The target is human Toll-like receptor 5 (TLR5), the innate immune receptor for bacterial flagellin. The site is a patch of helices and loops with a small contribution from a strand, and the binder is a nanobody (VHH).

Target sequence: YKYDAYLCFSSKDFTWVQNALLKHLDTQYSDQNRFNLCFEERDFVPGENRIANIQDAIWNSRKIVCLVSRHFLRDGWCLEAFSYAQGRCLSDLNSALIMVVVGSLSQYQLMKHQSIRGFVQKQQYLRWPEDLQDVGWFLHKLSQQI

Starting nanobody: EVQLVESGGGLVQPGGSLRLSCAASGFTFSDYYMGWFRQAPGQEREFVALISFYGGSTLYSDSAKGRFTISRDNAKNTVYLQMNSLKPEDTGVYFCAAVQQWYDAEQEYDYWGQGTQVTVSS

Co-folded model of the target and the binder:
Amino acid sequence: YKYDAYLCFSSKDFTWVQNALLKHLDTQYSDQNRFNLCFEERDFVPGENRIANIQDAIWNSRKIVCLVSRHFLRDGWCLEAFSYAQGRCLSDLNSALIMVVVGSLSQYQLMKHQSIRGFVQKQQYLRWPEDLQDVGWFLHKLSQQI
Amino acid sequence: EVQLVESGGGLVQPGGSLRLSCAASGFTFSDYYMGWFRQAPGQEREFVALISFYGGSTLYSDSAKGRFTISRDNAKNTVYLQMNSLKPEDTGVYFCAAVQQWYDAEQEYDYWGQGTQVTVSS
Repeated sequence: YKYDAYLCFSSKDFTWVQNALLKHLDTQYSDQNRFNLCFEERDFVPGENRIANIQDAIWNSRKIVCLVSRHFLRDGWCLEAFSYAQGRCLSDLNSALIMVVVGSLSQYQLMKHQSIRGFVQKQQYLRWPEDLQDVGWFLHKLSQQI
Repeated sequence: EVQLVESGGGLVQPGGSLRLSCAASGFTFSDYYMGWFRQAPGQEREFVALISFYGGSTLYSDSAKGRFTISRDNAKNTVYLQMNSLKPEDTGVYFCAAVQQWYDAEQEYDYWGQGTQVTVSS
């Protein structure tokens, strides 16, 4: 694989993703970080079809991490990417898709979205912690799954 | 439209107490972390305290620990800062702030109030 993980998130969340995840996980942000990550704002090919870029990122990455926020759930491209990544996971012997819920989203609110409903029903997701002291533990746990 | 309106500021003697309030409207209050910041004249705005969605977790600056308590009442869409053992160094304009997705106390916040003046002098 070209990448350890593709981070799929809404462009409205980019500042949060950069500060919460990329600065701690991505080798281009620090040589002490562990992972070679892919995300749209840096790694997509300008002028190419956005769907083609998403598909290439999903197939060239060992893991797909979907950062499911309210912005993600209102973004048709993010939902399309989630659905496409699920198709890859069904053809794969291991779980390549990691779902991370960010913000105050209840299971009831998540269940309203058909694209993610299977993961939500099985409680197959991580939550960005509400407890301010748990962020380090969460980053460790996410790193273990990547 | 989003509004954050601080109140409860005033003049107080050193060692005294004040309780600040921030009334929120125009957004779903229970979806937001709420914080307090302060700014002395000619200085940069500094972090004071932060509280999670339902009040289960709090964070304080070193200068606020042990003296200040942040709390919230989601039924009233209000966040509070109880300030005890006040010092002249606590003088400044106190702002409340709201953010939906938290990563660091010094981050950019989604919404800010207009501030309420706190003056601690003998």

All structures here are computed, and every gain, loss or tie is likewise an estimate rather than a measurement. Numbering runs sequentially along each chain, without an antibody scheme.

In the starting model, the nanobody's CDR2 lies against target residues E130 to L132 and the G103–S104 loop. CDR1 reaches the same stretches and forms a salt bridge with target R70, while CDR3 sits around target W16.

The first design makes the change S30→L in CDR1, where the serine only grazes target S104. Due to this change, the predicted interaction is probably undermined. No reliable pose emerges, and so slight an original contact does little to explain why. S30 stays.

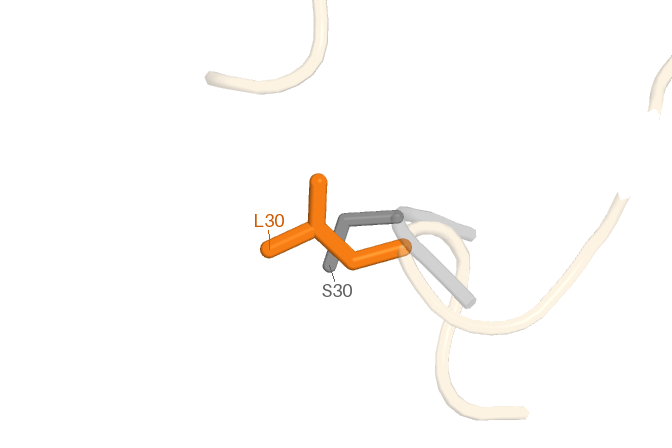
Close-up of S30→L, with the old side chain gray and the new one orange; target residues, blue in other close-ups, are too distant to be drawn. Only one of the repeated predictions is pictured each time, with dashes for its possible hydrogen bonds; the description keeps to bonds found in a majority of the models.

The next design has S57→V in CDR2. The serine lies against target D131 and hydrogen bonds to it and to the backbone of L132. With this change, the nanobody may well bind far less avidly, according to the prediction. It finds no settled placement, perhaps because valine, branched close to the backbone and unable to make side-chain hydrogen bonds, fits poorly beside D131. The starting design remains the best so far.

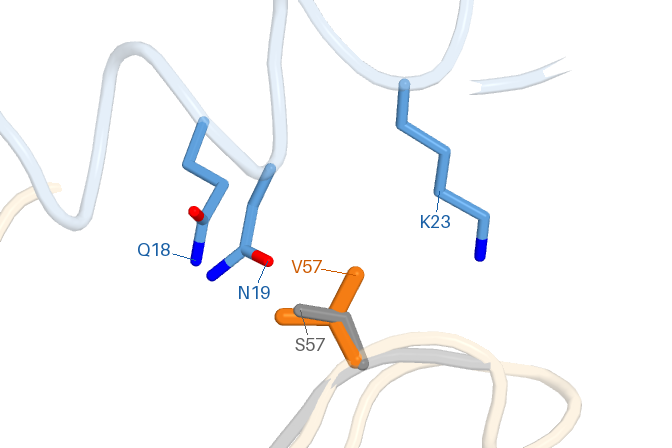
S57→V, with the old binder laid onto the new pose and target Q18, N19 and K23 drawn.

Two CDR3 changes come together, Q100→E and Q101→Y. Q100 only brushes target R70 and G103, while Q101 hydrogen bonds to target D13 and rests on W16 and V102. This variant's computed binding is stronger than that of the best design so far. E100 hydrogen bonds to target H71, and Y101 gives up the D13 bond but spreads across W16, H71, V102 and G103. Broader aromatic packing and an acid near target R70 could both help, and their shares cannot be separated. Both changes are carried forward.

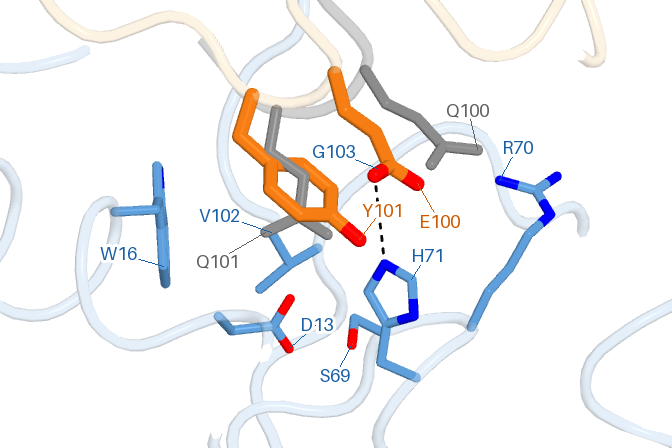
Q100→E and Q101→Y among target D13, W16, S69, R70, H71, V102 and G103.

In CDR2, S52→L replaces a serine that touches target E130 and hydrogen bonds to it. With this change applied, binding is expected to be greatly reduced. The model gives no dependable pose; a likely cause is that leucine offers only hydrocarbon to a carboxylate that had a polar partner. The change is dropped.

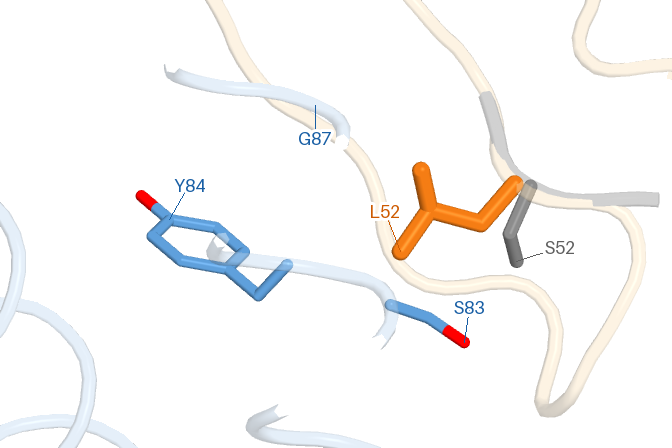
S52→L, with the old binder laid onto the new pose and target S83, Y84 and G87 drawn.

Next door, F53→S replaces a ring that lies across target G103, S104 and E130. For this variant, the predicted affinity declines. S53 hydrogen bonds to target S104, but the ring's packing is gone, as are the bonds from binder S52 to E130 and binder Y54 to S104. A small polar group seems a poor substitute for a ring that may also steady its neighbours. F53 stays.

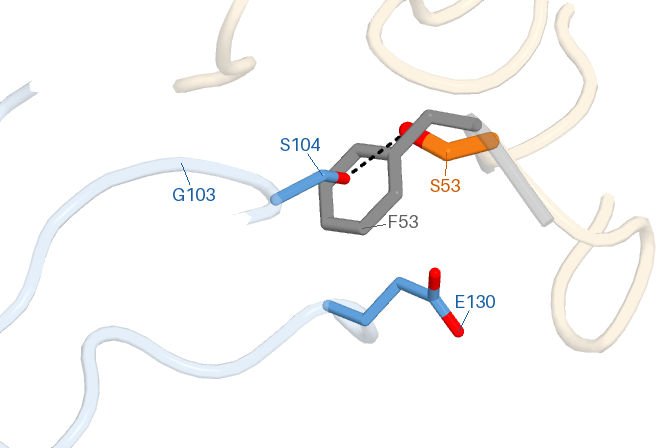
F53→S beside target G103, S104 and E130.

Another design, F53→K, exchanges the same ring on target G103, S104 and E130 for a long, positively charged side chain. Due to this change, the modelled interaction is severely undermined. No trustworthy pose results, despite the nearby negative charge of E130. The spot appears to favor a flat nonpolar face over an opposite charge, and F53 is again kept.

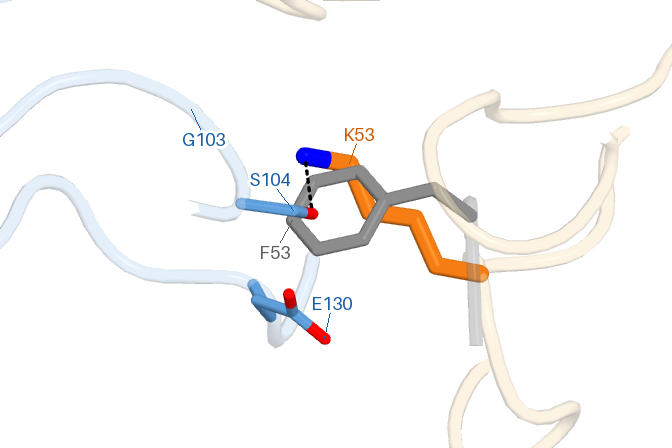
F53→K with target G103, S104 and E130.

In CDR1, Y33→E replaces a tyrosine that hydrogen bonds to the backbone of target E130 and leans on L132. With this change, the prediction is that the nanobody may well bind much less avidly. Its placement becomes uncertain. Glutamate removes the ring and brings negative charge toward target E130 and D131, either of which could be responsible. Y33 is retained.

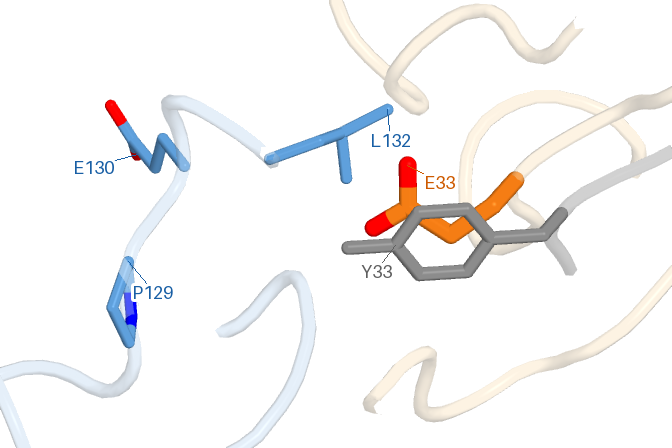
Y33→E with target P129, E130 and L132.

The change S52→N returns to the serine that contacts and hydrogen bonds to target E130. Here the computed binding is slightly stronger than that of the best design so far. N52 bonds to the backbone of E130, while binder Y33 and Y54 lose their bonds to that residue and CDR3 gains contacts with target W16, S69 and V135. Asparagine is close to leucine in size, so polarity probably matters more here than smallness. N52 is carried forward.

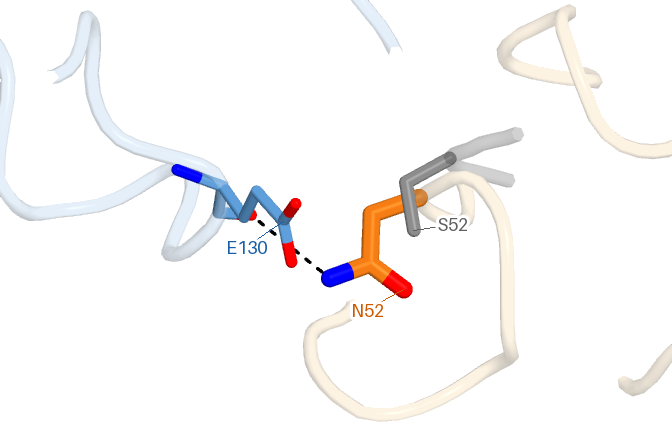
S52→N beside target E130.

The design with S57→Y puts a ring in place of the serine that sits on target D131 and bonds to it and to the L132 backbone. With this change applied, predicted binding is roughly maintained. Y57 still rests on D131 but makes neither hydrogen bond. Elsewhere, binder Y33 and N52 gain bonds to target E130, while Y33 and L50 leave L132. The serine's bonds thus seem replaceable, which points to shape as valine's problem. With no clear gain, S57 stays.

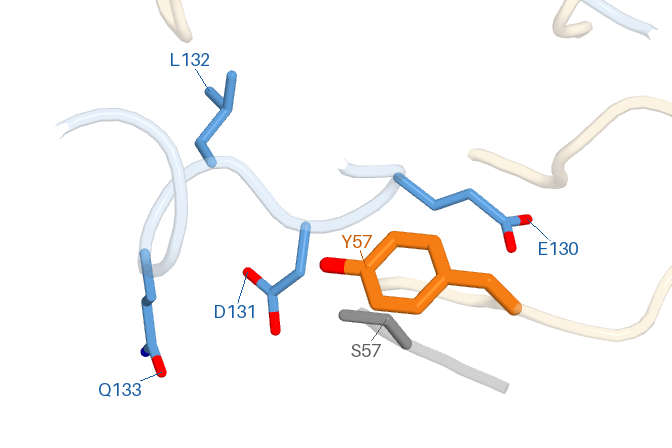
S57→Y with target E130, D131, L132 and Q133.

Also in CDR2, Y54→F removes the hydroxyl from a tyrosine that now only skims target S104. For this variant, the computed affinity declines. F54 is just as marginal a contact. Binder Y33 trades target L132 for E130, and binder L50 also loses L132, but similar shifts accompany the neutral S57→Y, so the contacts do not explain the decline. Y54 is kept.

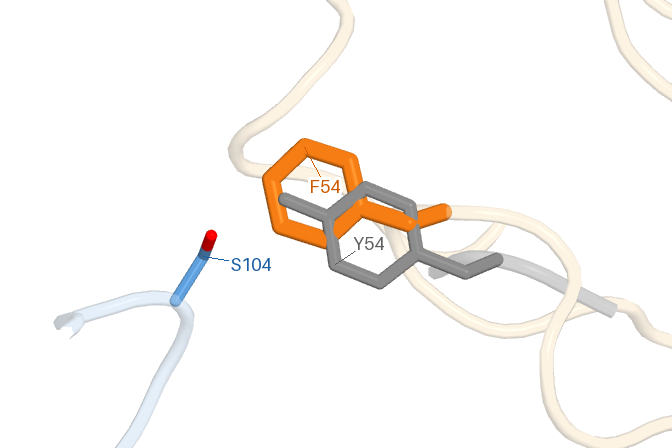
Y54→F near target S104.

In CDR3, W102→M replaces a tryptophan that lies against target L132 and V135 while its backbone hydrogen bonds to W16 and W128. Due to this change, the predicted interaction is greatly reinforced. M102 keeps the backbone bonds and the L132 contact, though not V135. Binder Y101 gains a bond to the backbone of target R70, and binder Y33 moves from L132 to E130. A slimmer, flexible side chain may let the loop seat better, although the contacts alone hardly account for so large a gain. M102 is carried forward.

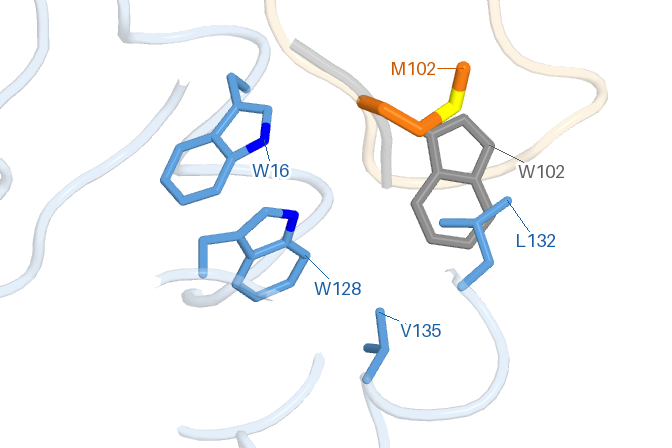
W102→M among target W16, W128, L132 and V135.

The next design pairs Y33→K with Y103→M. Y33 touches target E130 and bonds to its backbone, while Y103 in CDR3 covers target W16, N19 and A20. With both applied, binding is expected to be sharply reduced. No convincing pose is found. Losing aromatic packing at two separate places is a plausible cause, but neither change can be blamed individually, and both are dropped.

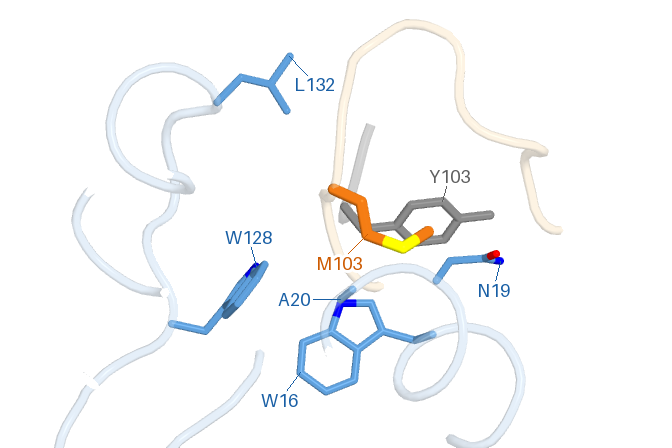
Y103→M with target W16, N19, A20, W128 and L132.

The change Y101→H shrinks a ring that spans target W16, S69, V102 and G103 and hydrogen bonds to the R70 backbone. For this variant, the modelled affinity declines. H101 bonds to target D13 and touches W16 and V102, much as glutamine does at the start, and binder E100 loses the salt bridge it has by now formed with R70. Tyrosine's wider reach seems worth more than a bond to D13, and Y101 stays.

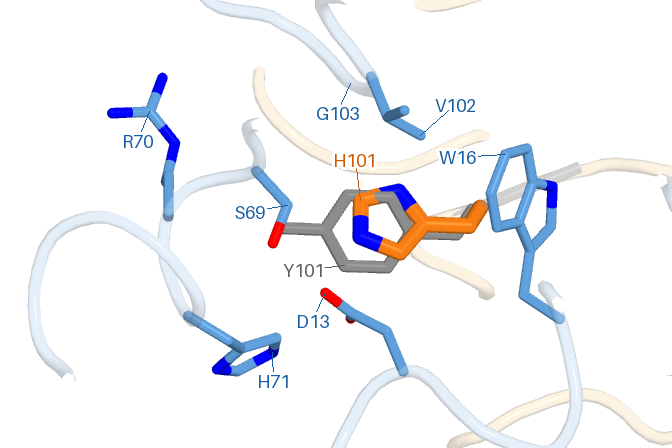
Y101→H among target D13, W16, S69, R70, H71, V102 and G103.

The change F53→Y adds a hydroxyl to the ring resting on target G103, S104 and E130. With it, the nanobody may well bind less avidly, though this prediction carries some doubt. Y53 covers the same residues. Elsewhere, CDR3 gains hydrogen bonds, but binder D31, S57 and E100 lose polar links to target S104, D131 and R70, respectively. The hydroxyl may nudge the whole pose, and F53 is retained.

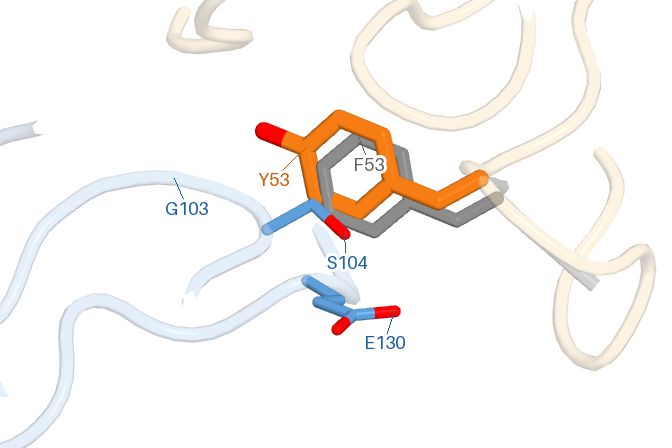
F53→Y beside target G103, S104 and E130.

The best design overall carries S52→N, Q100→E, Q101→Y and W102→M, and its predicted binding is far stronger than that of the start.

Final nanobody: EVQLVESGGGLVQPGGSLRLSCAASGFTFSDYYMGWFRQAPGQEREFVALINFYGGSTLYSDSAKGRFTISRDNAKNTVYLQMNSLKPEDTGVYFCAAVEYMYDAEQEYDYWGQGTQVTVSS

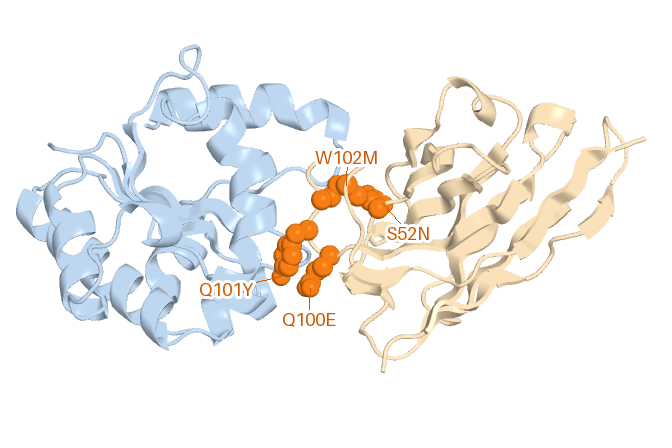
The whole final complex, with the target pale blue, the binder pale orange and the side chains that differ from the start shown as orange spheres.

Against TLR5, the predictions favor a CDR3 that packs broadly around target W16. That means tyrosine rather than histidine at binder position 101, and methionine rather than tryptophan at 102, where the backbone bonds to target W16 and W128. Binder Y103 extends this patch, and the acids D31 and E100 pair with target R70, though none of these three is tested alone.

Along target E130 to L132, the predictions favor tyrosine at binder position 33 and a compact hydrogen-bonding residue at 52, with asparagine slightly ahead of serine. Phenylalanine suits 53, bridging target E130 and the G103–S104 loop, while 57 accepts serine or tyrosine. The choices to avoid are leucine at 52, valine at 57, serine or lysine at 53, and a charged replacement for the ring at 33; tyrosine at 53 is probably also a step down. Binder Y54, and probably S30, are best left in place even though they make little contact.